# A minibinder against an Actinomycetota DUF2786 protein

The starting design is a 63-residue minibinder with three helices and a short strand, which lies along a strand of its target, a DUF2786 domain-containing protein from Actinomycetota.

Target: MSSQRERIQSLLSLAQHPNTPQAEAETALAMASKLMQKHGLNETDIADVPNEDVSIVSETVVVTGPYRVRRVNVLYVIAKMHSCASYRAFDSHDGCVLVIYGRPADIFATRTLFAAADALGARLLPRGSRSWRVSWWSGFQSGIEESLSGARKEFISETQGAGLVLADRMKRATDTMYASAPPLRGGTYYSDTSSGAHASGRNAGRGFGASGRSFTSGVRGELQ

Starting design: DIIGYYVSKSLKKKIERKIKKLLKKGKTPKEVIEILLEEVADLVGGEKEAISVMEEILEKLLS

The predicted pose of the binder on its target:
């Protein structure tokens, strides 16, 4: 316990250090997420990350490299399932930015789970044309969203009042986002279930998302 | 689902310059969109987003 907690804390400290290159930070977050899952630990067992119902903050995450637009959409759906509001920012050829608003604990869970999901997706991505691989990432996004949504619905059904707590968190995040964001354009994303690439990605995403329950952080305490 | 997005002034100006170049070559607005679609989609996150941004710029340039 203590040794594993310290190991996870060291990985999280490395990942959050401002001078850590982003790729190294993402690797550290993915390792931390895997260790937490392996040992049945959640954020409140590990970090000094606040697990309290406090003010909404914002964080910026930059996704670089191949398929960054599809990969930032994976980040978006994970944020949404953790009661975070977000928007994409496009400014240059280098990187795709998601600006995320939420409770510190919700953003932390989002970043940690995304690092693991992104690493898994990169490892599982089959060979194929660029368009085939784009469809694969779209499916991966859909599979993760389906699994997290199912787990979230199950938690709400098991826990009286949880739906209201989670909805309030999302509303506060959304209100804060619109109060500070520049005027936003409306974009869309959708799941296309018609291709084999999409189906393959969806199966991989479902497998990953089935283990996520970090959105439950602090909910039962608020209900007592 | 709808996801909000922001396109910076500098990126819009970059896209506008590409559009102007093709209009000078005699391309129609429809041809301009078809030619630039893939490149602009990579810049703004998708084909629907790309069409929306380019139509806005074309409407401005041709008004």
């Amino acid at each position: 316990m203590s040794s594993q907690r310290e190991r996870i804390q060291s990985l999280l400290s490395l990942a959050q250090h401002p001078n850590t290159p982003q790729a190294e930070a993402e690797t550290a977050l993915a390792m931390a997420s895997k260790l937490m899952q392996k040992h049945g630990l959640n954020e409140t067992d590990i970090a000094d990350v606040p697990n309290e119902d406090v003010s909404i903050v914002s964080e910026t995450v930059v996704v670089t490299g191949p398929y960054r637009v599809r990969r930032v959409n994976v980040l978006y759906v994970i944020a949404k399932m953790h009661s975070c509001a977000s928007y994409r920012a496009f400014d240059s050829h280098d990187g795709c930015v998601l600006v995320i608003y939420g409770r510190p604990a919700d953003i932390f869970a989002t970043r940690t789970l995304f690092a693991a999901a992104d690493a898994l997706g990169a490892r599982l991505l089959p060979r194929g044309s660029r368009s085939w691989r784009v469809s694969w990432w779209s499916g991966f996004q859909s599979g993760i969203e389906e699994s997290l949504s199912g787990a979230r619905k199950e938690f709400i059904s098991e826990t009286q009042g949880a739906g209201l707590v989670l909805a309030d968190r999302m509303k506060r995040a959304t209100d804060t986002m619109y109060a500070s964001a520049p005027p936003l354009r409306g974009g869309t994303y959708y799941s296309d279930t018609s291709s084999g690439a999409h189906a393959s990605g969806r199966n991989a995403g479902r497998g990953f998302g089935a283990s996520g329950r970090s959105f439950t952080s602090g909910v039962r305490g608020e209900l007592q | 689902d709808i996801i909000g997005y922001y396109v910076s002034k500098s990126l819009k100006k970059k896209i506008e310059r590409k559009i102007k170049k093709l209009l000078k070559k005699g391309k129609t607005p429809k041809e301009v969109i078809e030619i630039l679609l893939e490149e602009v989609a990579d810049l703004v996150g998708g084909e629907k987003e790309a069409i929306s941004v380019m139509e806005e710029i074309l409407e401005k340039l041709l008004s």

Binder G4, Y6 and S8 form backbone hydrogen bonds with target R88 and F90, while I3, Y5 and L11 pack around this pairing. Binder E49 and E56 form salt bridges with target R88 and R185, respectively. All structures and binding effects here are computed, and none has been tested experimentally.

## 1. S8W and K48H

Binder S8 hydrogen-bonds to target F90 and D91, and K48 rests against target Y190. The mutant ranks lower than the start. Its placement is uncertain, so contacts cannot explain the loss.

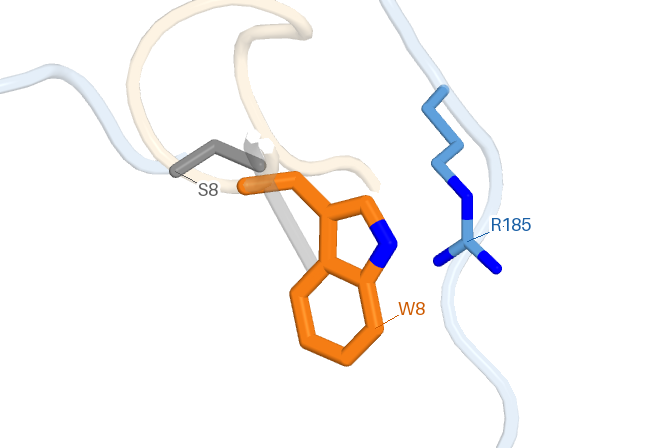
S8W near target R185, with the old binder overlaid on the new pose (old side chain gray, new orange, target blue). Dashes in these pictures mark polar contacts in a single prediction; the description keeps to bonds found in a majority of the models.

## 2. K14L

Binder K14, in the first helix, has no stable target contact. Predicted binding is essentially unchanged, and the start remains the current lead. Leucine finds no steady partner either.

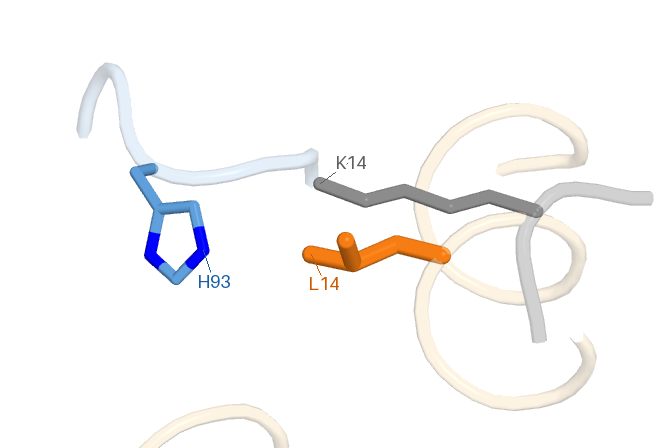
K14L with target H93.

## 3. Y6V and K12M

On the binder strand, Y6 touches target P182, while K12 in the first helix sits near the like-charged target R185. Predicted binding is improved, and both swaps carry forward. V6 keeps the backbone pairing and packs against target A89, and M12 grazes R185. Valine's preference for strands, relief of charge repulsion, or both may be responsible.

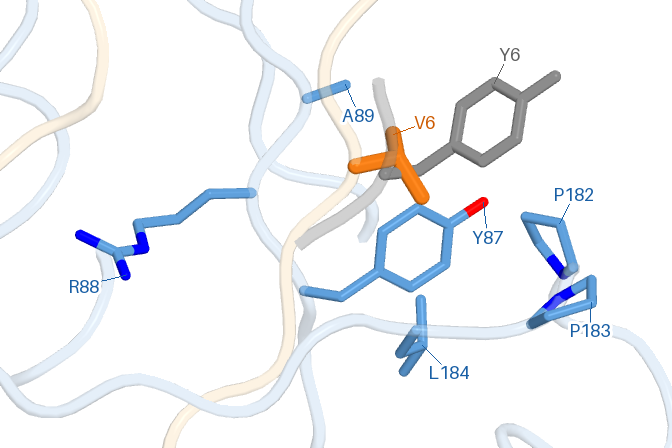
Y6V among target Y87, A89 and P182.

## 4. V6A and E49D

Binder V6 contacts target A89, and E49 in the third helix pairs with target R88. The result is a large predicted loss, with no reliable pose. The shorter side chains may give up packing, salt-bridge reach, or both.

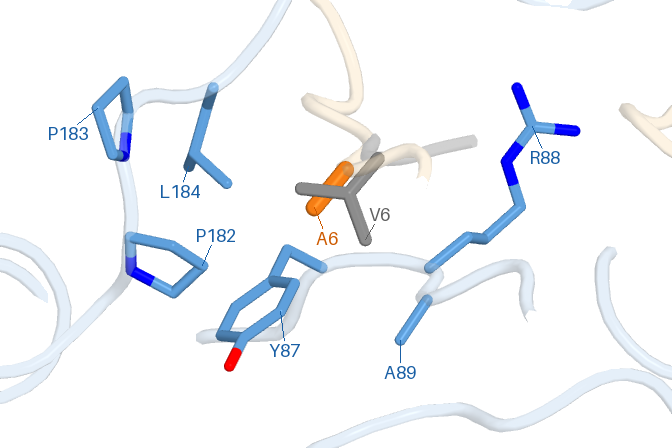
V6A with target Y87, A89 and L184.

## 5. D42N and E56N

In the current lead, D42 in the second helix forms salt bridges with target R70 and R130, as E56 does with target R185. Neutralizing both is predicted to weaken binding. The asparagines only brush these arginines, suggesting that at least one of the charges matters.

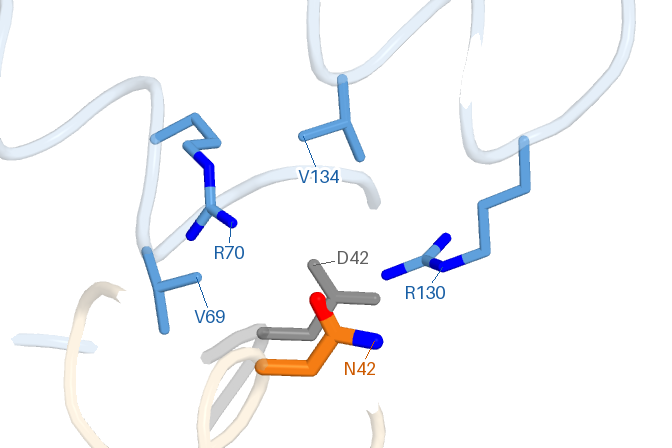
D42N beside target V69, R70 and R130.

## 6. I3V and Y5L

Binder I3 packs against target Y76, R88 and T188, and Y5 lies across target R88, F90 and R185 to G187. This mutant ranks far lower and cannot be placed with confidence. Smaller side chains may leave this central surface underfilled.

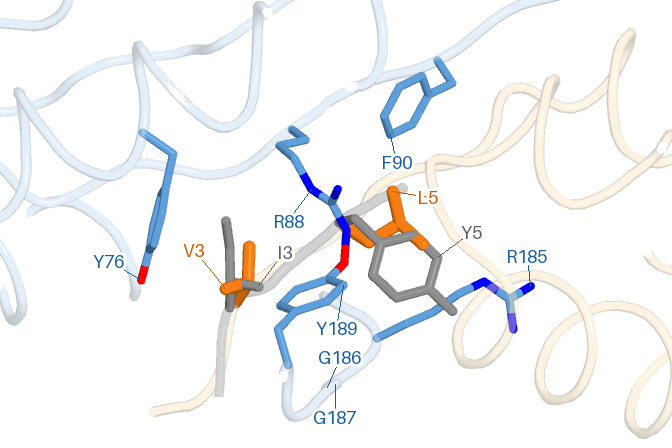
I3V and Y5L amid target Y76, R88, F90 and R185.

## 7. V44M

From the binder's second helix, V44 lightly touches target V69, R88 and F90. Predicted binding is reduced. Methionine packs against F90 and further contacts appear elsewhere, so the contacts do not account for the loss.

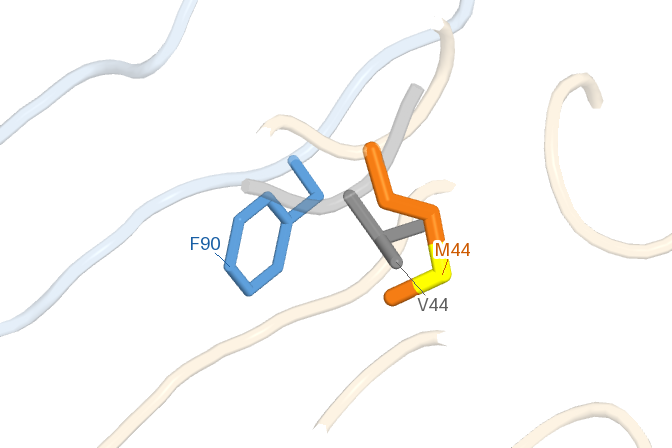
V44M and target F90, with the old binder overlaid on the new pose.

## 8. V7L and M12H

Binder strand residue V7 skims target F90 and R185, and M12 also skims R185. Together the swaps are predicted to weaken binding sharply. L7 now rests on F90, while H12 stays at the fringe of R185. The contacts offer no clear cause, though losing a strand-favoring valine may contribute.

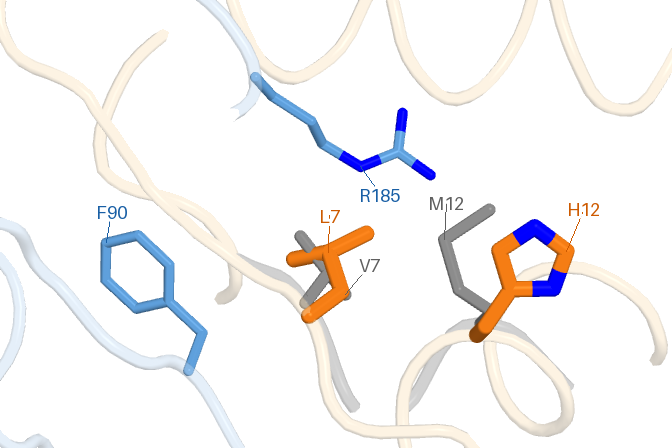
V7L and M12H near target F90 and R185.

## 9. D42F

This swap replaces the binder aspartate that bridges target R70 and R130. It ranks lower. Phenylalanine makes only glancing contact with target R68, V69 and R130. As a lone swap, it supports the idea that this arginine-rich patch prefers an acid.

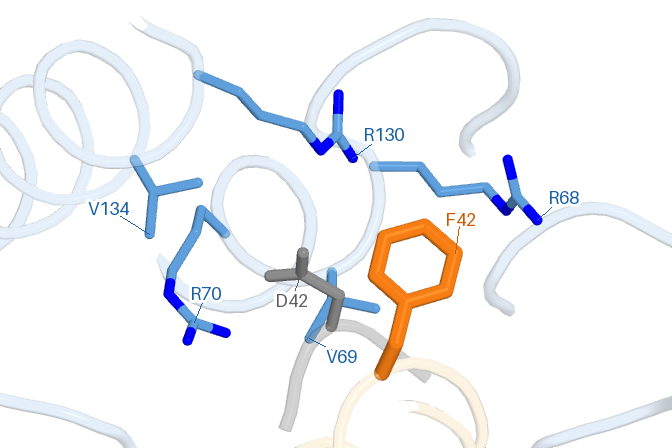
D42F among target R68, V69, R70 and R130.

## 10. L11R and A41Y

Binder L11 sits against target F90, D91 and S92, and the backbone of binder A41 hydrogen-bonds to target R70. Predicted binding is greatly reduced, and no dependable pose emerges. Lost hydrophobic packing or crowding by the tyrosine could be the cause.

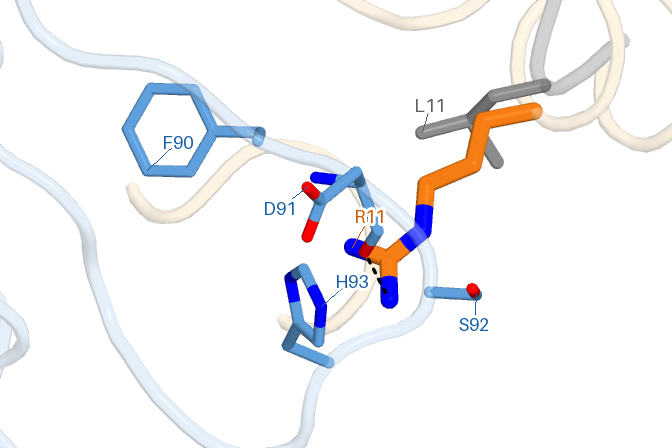
L11R near target F90, D91 and S92, with the old binder overlaid on the new pose.

## 11. K48H

Binder K48, in the third helix, makes marginal contact with target T188 in the current lead. The swap brings a predicted gain and is kept. Histidine touches T188 just as lightly, leaving the gain unexplained. The result points to S8W as the likelier problem in mutant 1, although the background differs.

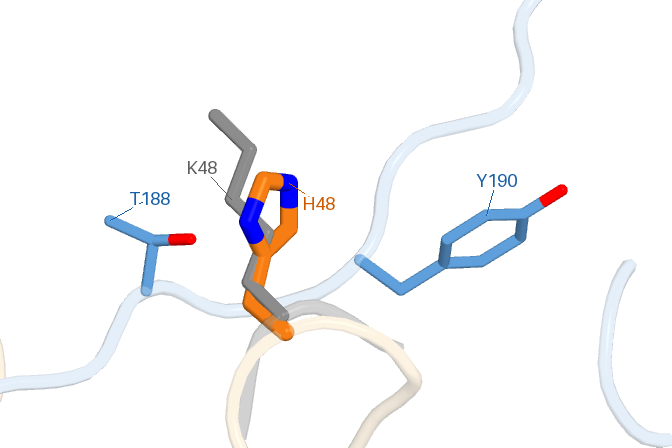
K48H beside target T188 and Y190.

## 12. V44F and G46E

Binder V44 grazes target R88 and F90, and loop residue G46 grazes target R70. The pair ranks lower. F44 packs against F90, while E46 contacts target Y189 and forms a salt bridge with R70. Binder D42 loses its own bridge to R70, so the new acid may merely compete for the same partner.

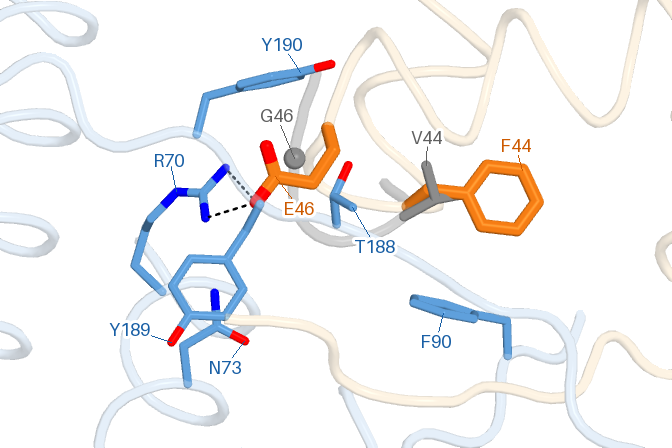
G46E and V44F with target R70, F90 and Y189.

## 13. I3Y and L11W

These binder residues flank the strand, I3 against target Y76, R88 and T188, and L11 against target F90 to S92. A large predicted loss follows, and the binding mode is uncertain. One or both sites may lack room for an aromatic ring.

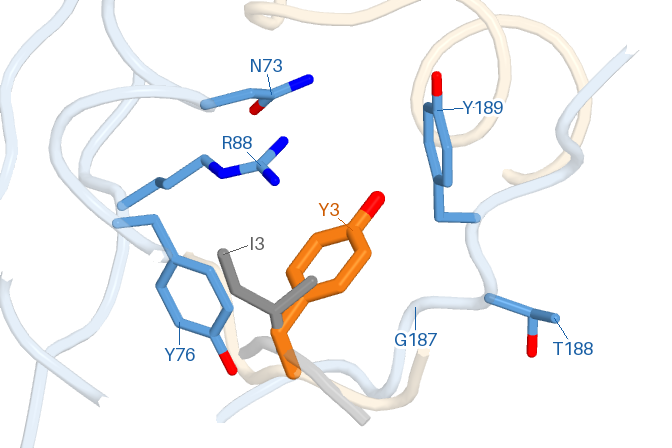
I3Y among target N73, Y76 and R88.

## 14. G4P and S52E

Binder G4, just before the strand, makes a backbone hydrogen bond with target R88, while S52 in the third helix has no steady contact. The swaps are predicted to strengthen binding, and both join the current lead. P4 keeps the hydrogen bond and adds packing against target Y76, Y87 and L184, and binder V6 also reaches Y87 and L184. E52 only brushes target G186 and G187. Proline plausibly fills a hydrophobic site and stiffens the loop, but its effect is not isolated.

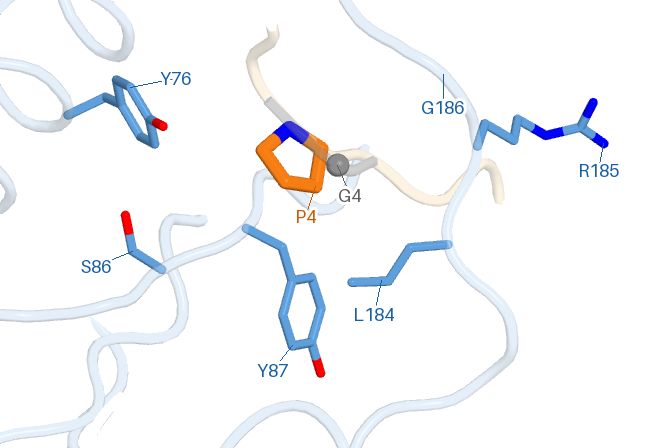
G4P with target Y76, Y87 and L184.

## 15. D42L and E49R

Binder D42 pairs with target R70 and R130, and E49 with target R88. The mutant ranks far lower. L42 has no stable contact, and R49 touches target F90 but puts positive charge beside R88. Lost salt bridges and added repulsion are the likely reasons.

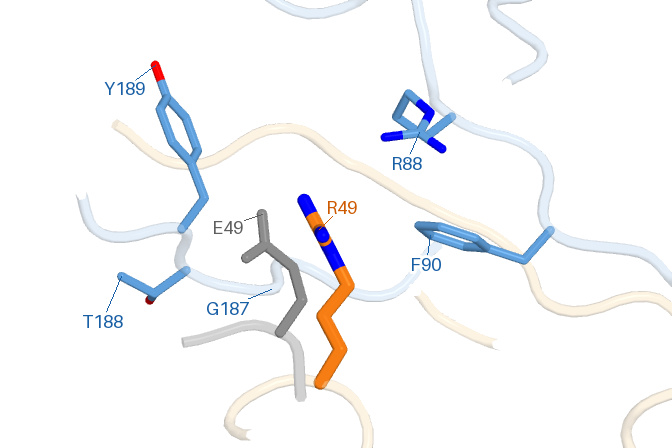
E49R near target R88 and F90.

## 16. P4G and V6Y

Both swaps restore starting residues. Binder P4 contacts target Y76, Y87 and L184, and V6 contacts target Y87, A89 and L184. Predicted binding is much reduced. The strand pairing survives, but glycine loses proline's packing, and Y6 touches target P182 in place of L184. This suggests that side-chain fit matters beyond the backbone bonds.

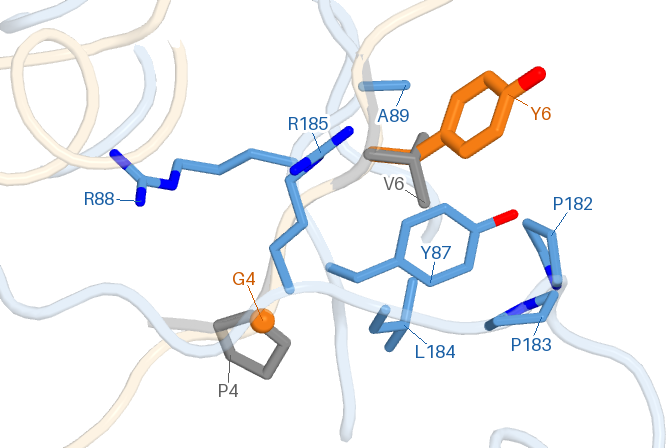
V6Y and P4G with target Y87, P182 and L184.

## 17. M12E and V44F

Binder M12 now packs against target R185, while V44 lightly touches target R88 and F90. The predicted loss is large. E12 forms no salt bridge with R185 despite its opposite charge. F44 meets F90, and binder D42 again loses its bridge to target R70, hinting that bulk at position 44 shifts the second helix.

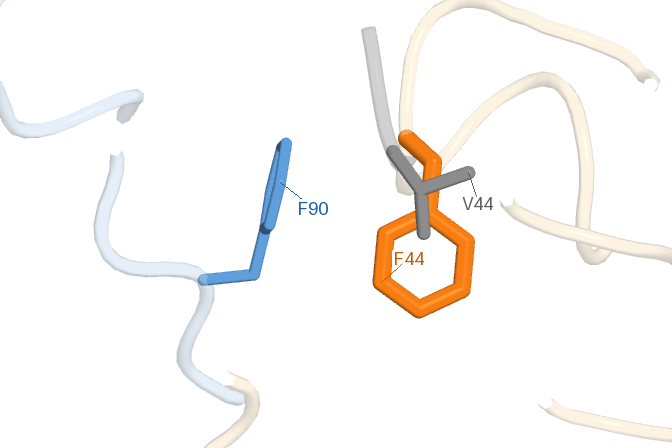
V44F beside target F90.

## 18. Y5W and D42E

Binder Y5 covers target R88, F90, R185 and G186, and D42 bridges target R70 and R130. These conservative swaps rank lower. W5 loses the G186 contact and E42 bridges only R130, although binder E52 gains a bridge to R185. Exact shape may matter at either swapped position.

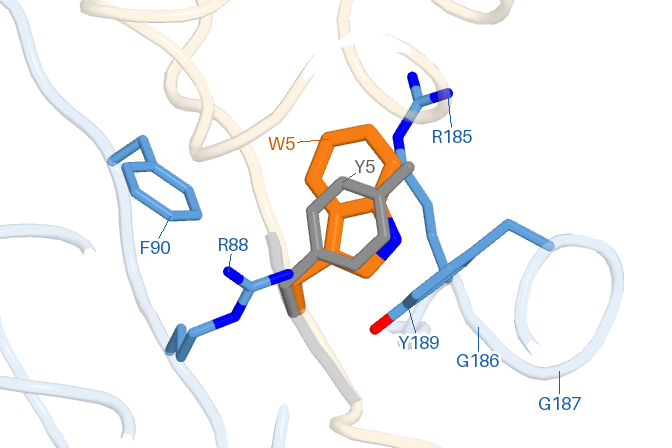
Y5W amid target R88, F90, R185 and G186.

## The final design and what the target wants

The best design is mutant 14, which carries G4P, Y6V, K12M, K48H and S52E. It ranks far higher than the start, and its interface is confidently predicted.

Final design: DIIPYVVSKSLMKKIERKIKKLLKKGKTPKEVIEILLEEVADLVGGEHEAIEVMEEILEKLLS

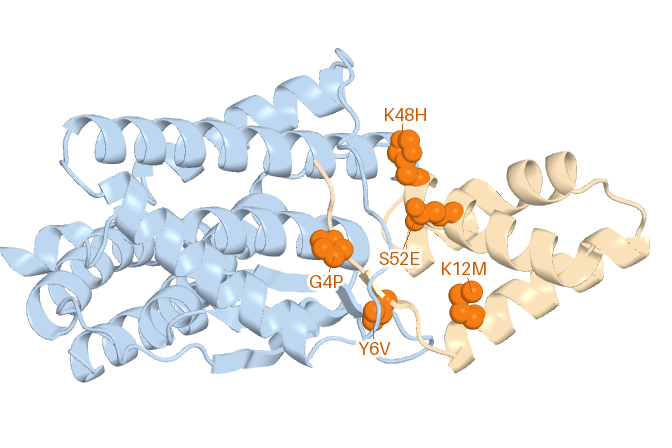
The final complex, with the target pale blue, the binder pale orange and side chains that differ from the start as orange spheres.

The predictions favor a binder strand paired with the backbone of target R88 and F90, with compact hydrophobic residues, P4 and V6, against target Y87 and L184. Around them they favor aliphatic I3 and L11, aromatic Y5, and a small polar S8 at target D91. The target's arginines are best met by acids: binder D42 for R70 and R130, E49 for R88, and E56 for R185. Neutral M12 also suits R185, and H48 is favored for reasons the contacts do not reveal.

The predictions disfavor removing those acids, enlarging binder V44, or resizing the residues that pack around the strand. Many of these preferences rest on paired swaps, so the clearest single-position evidence is for binder D42, V44 and H48.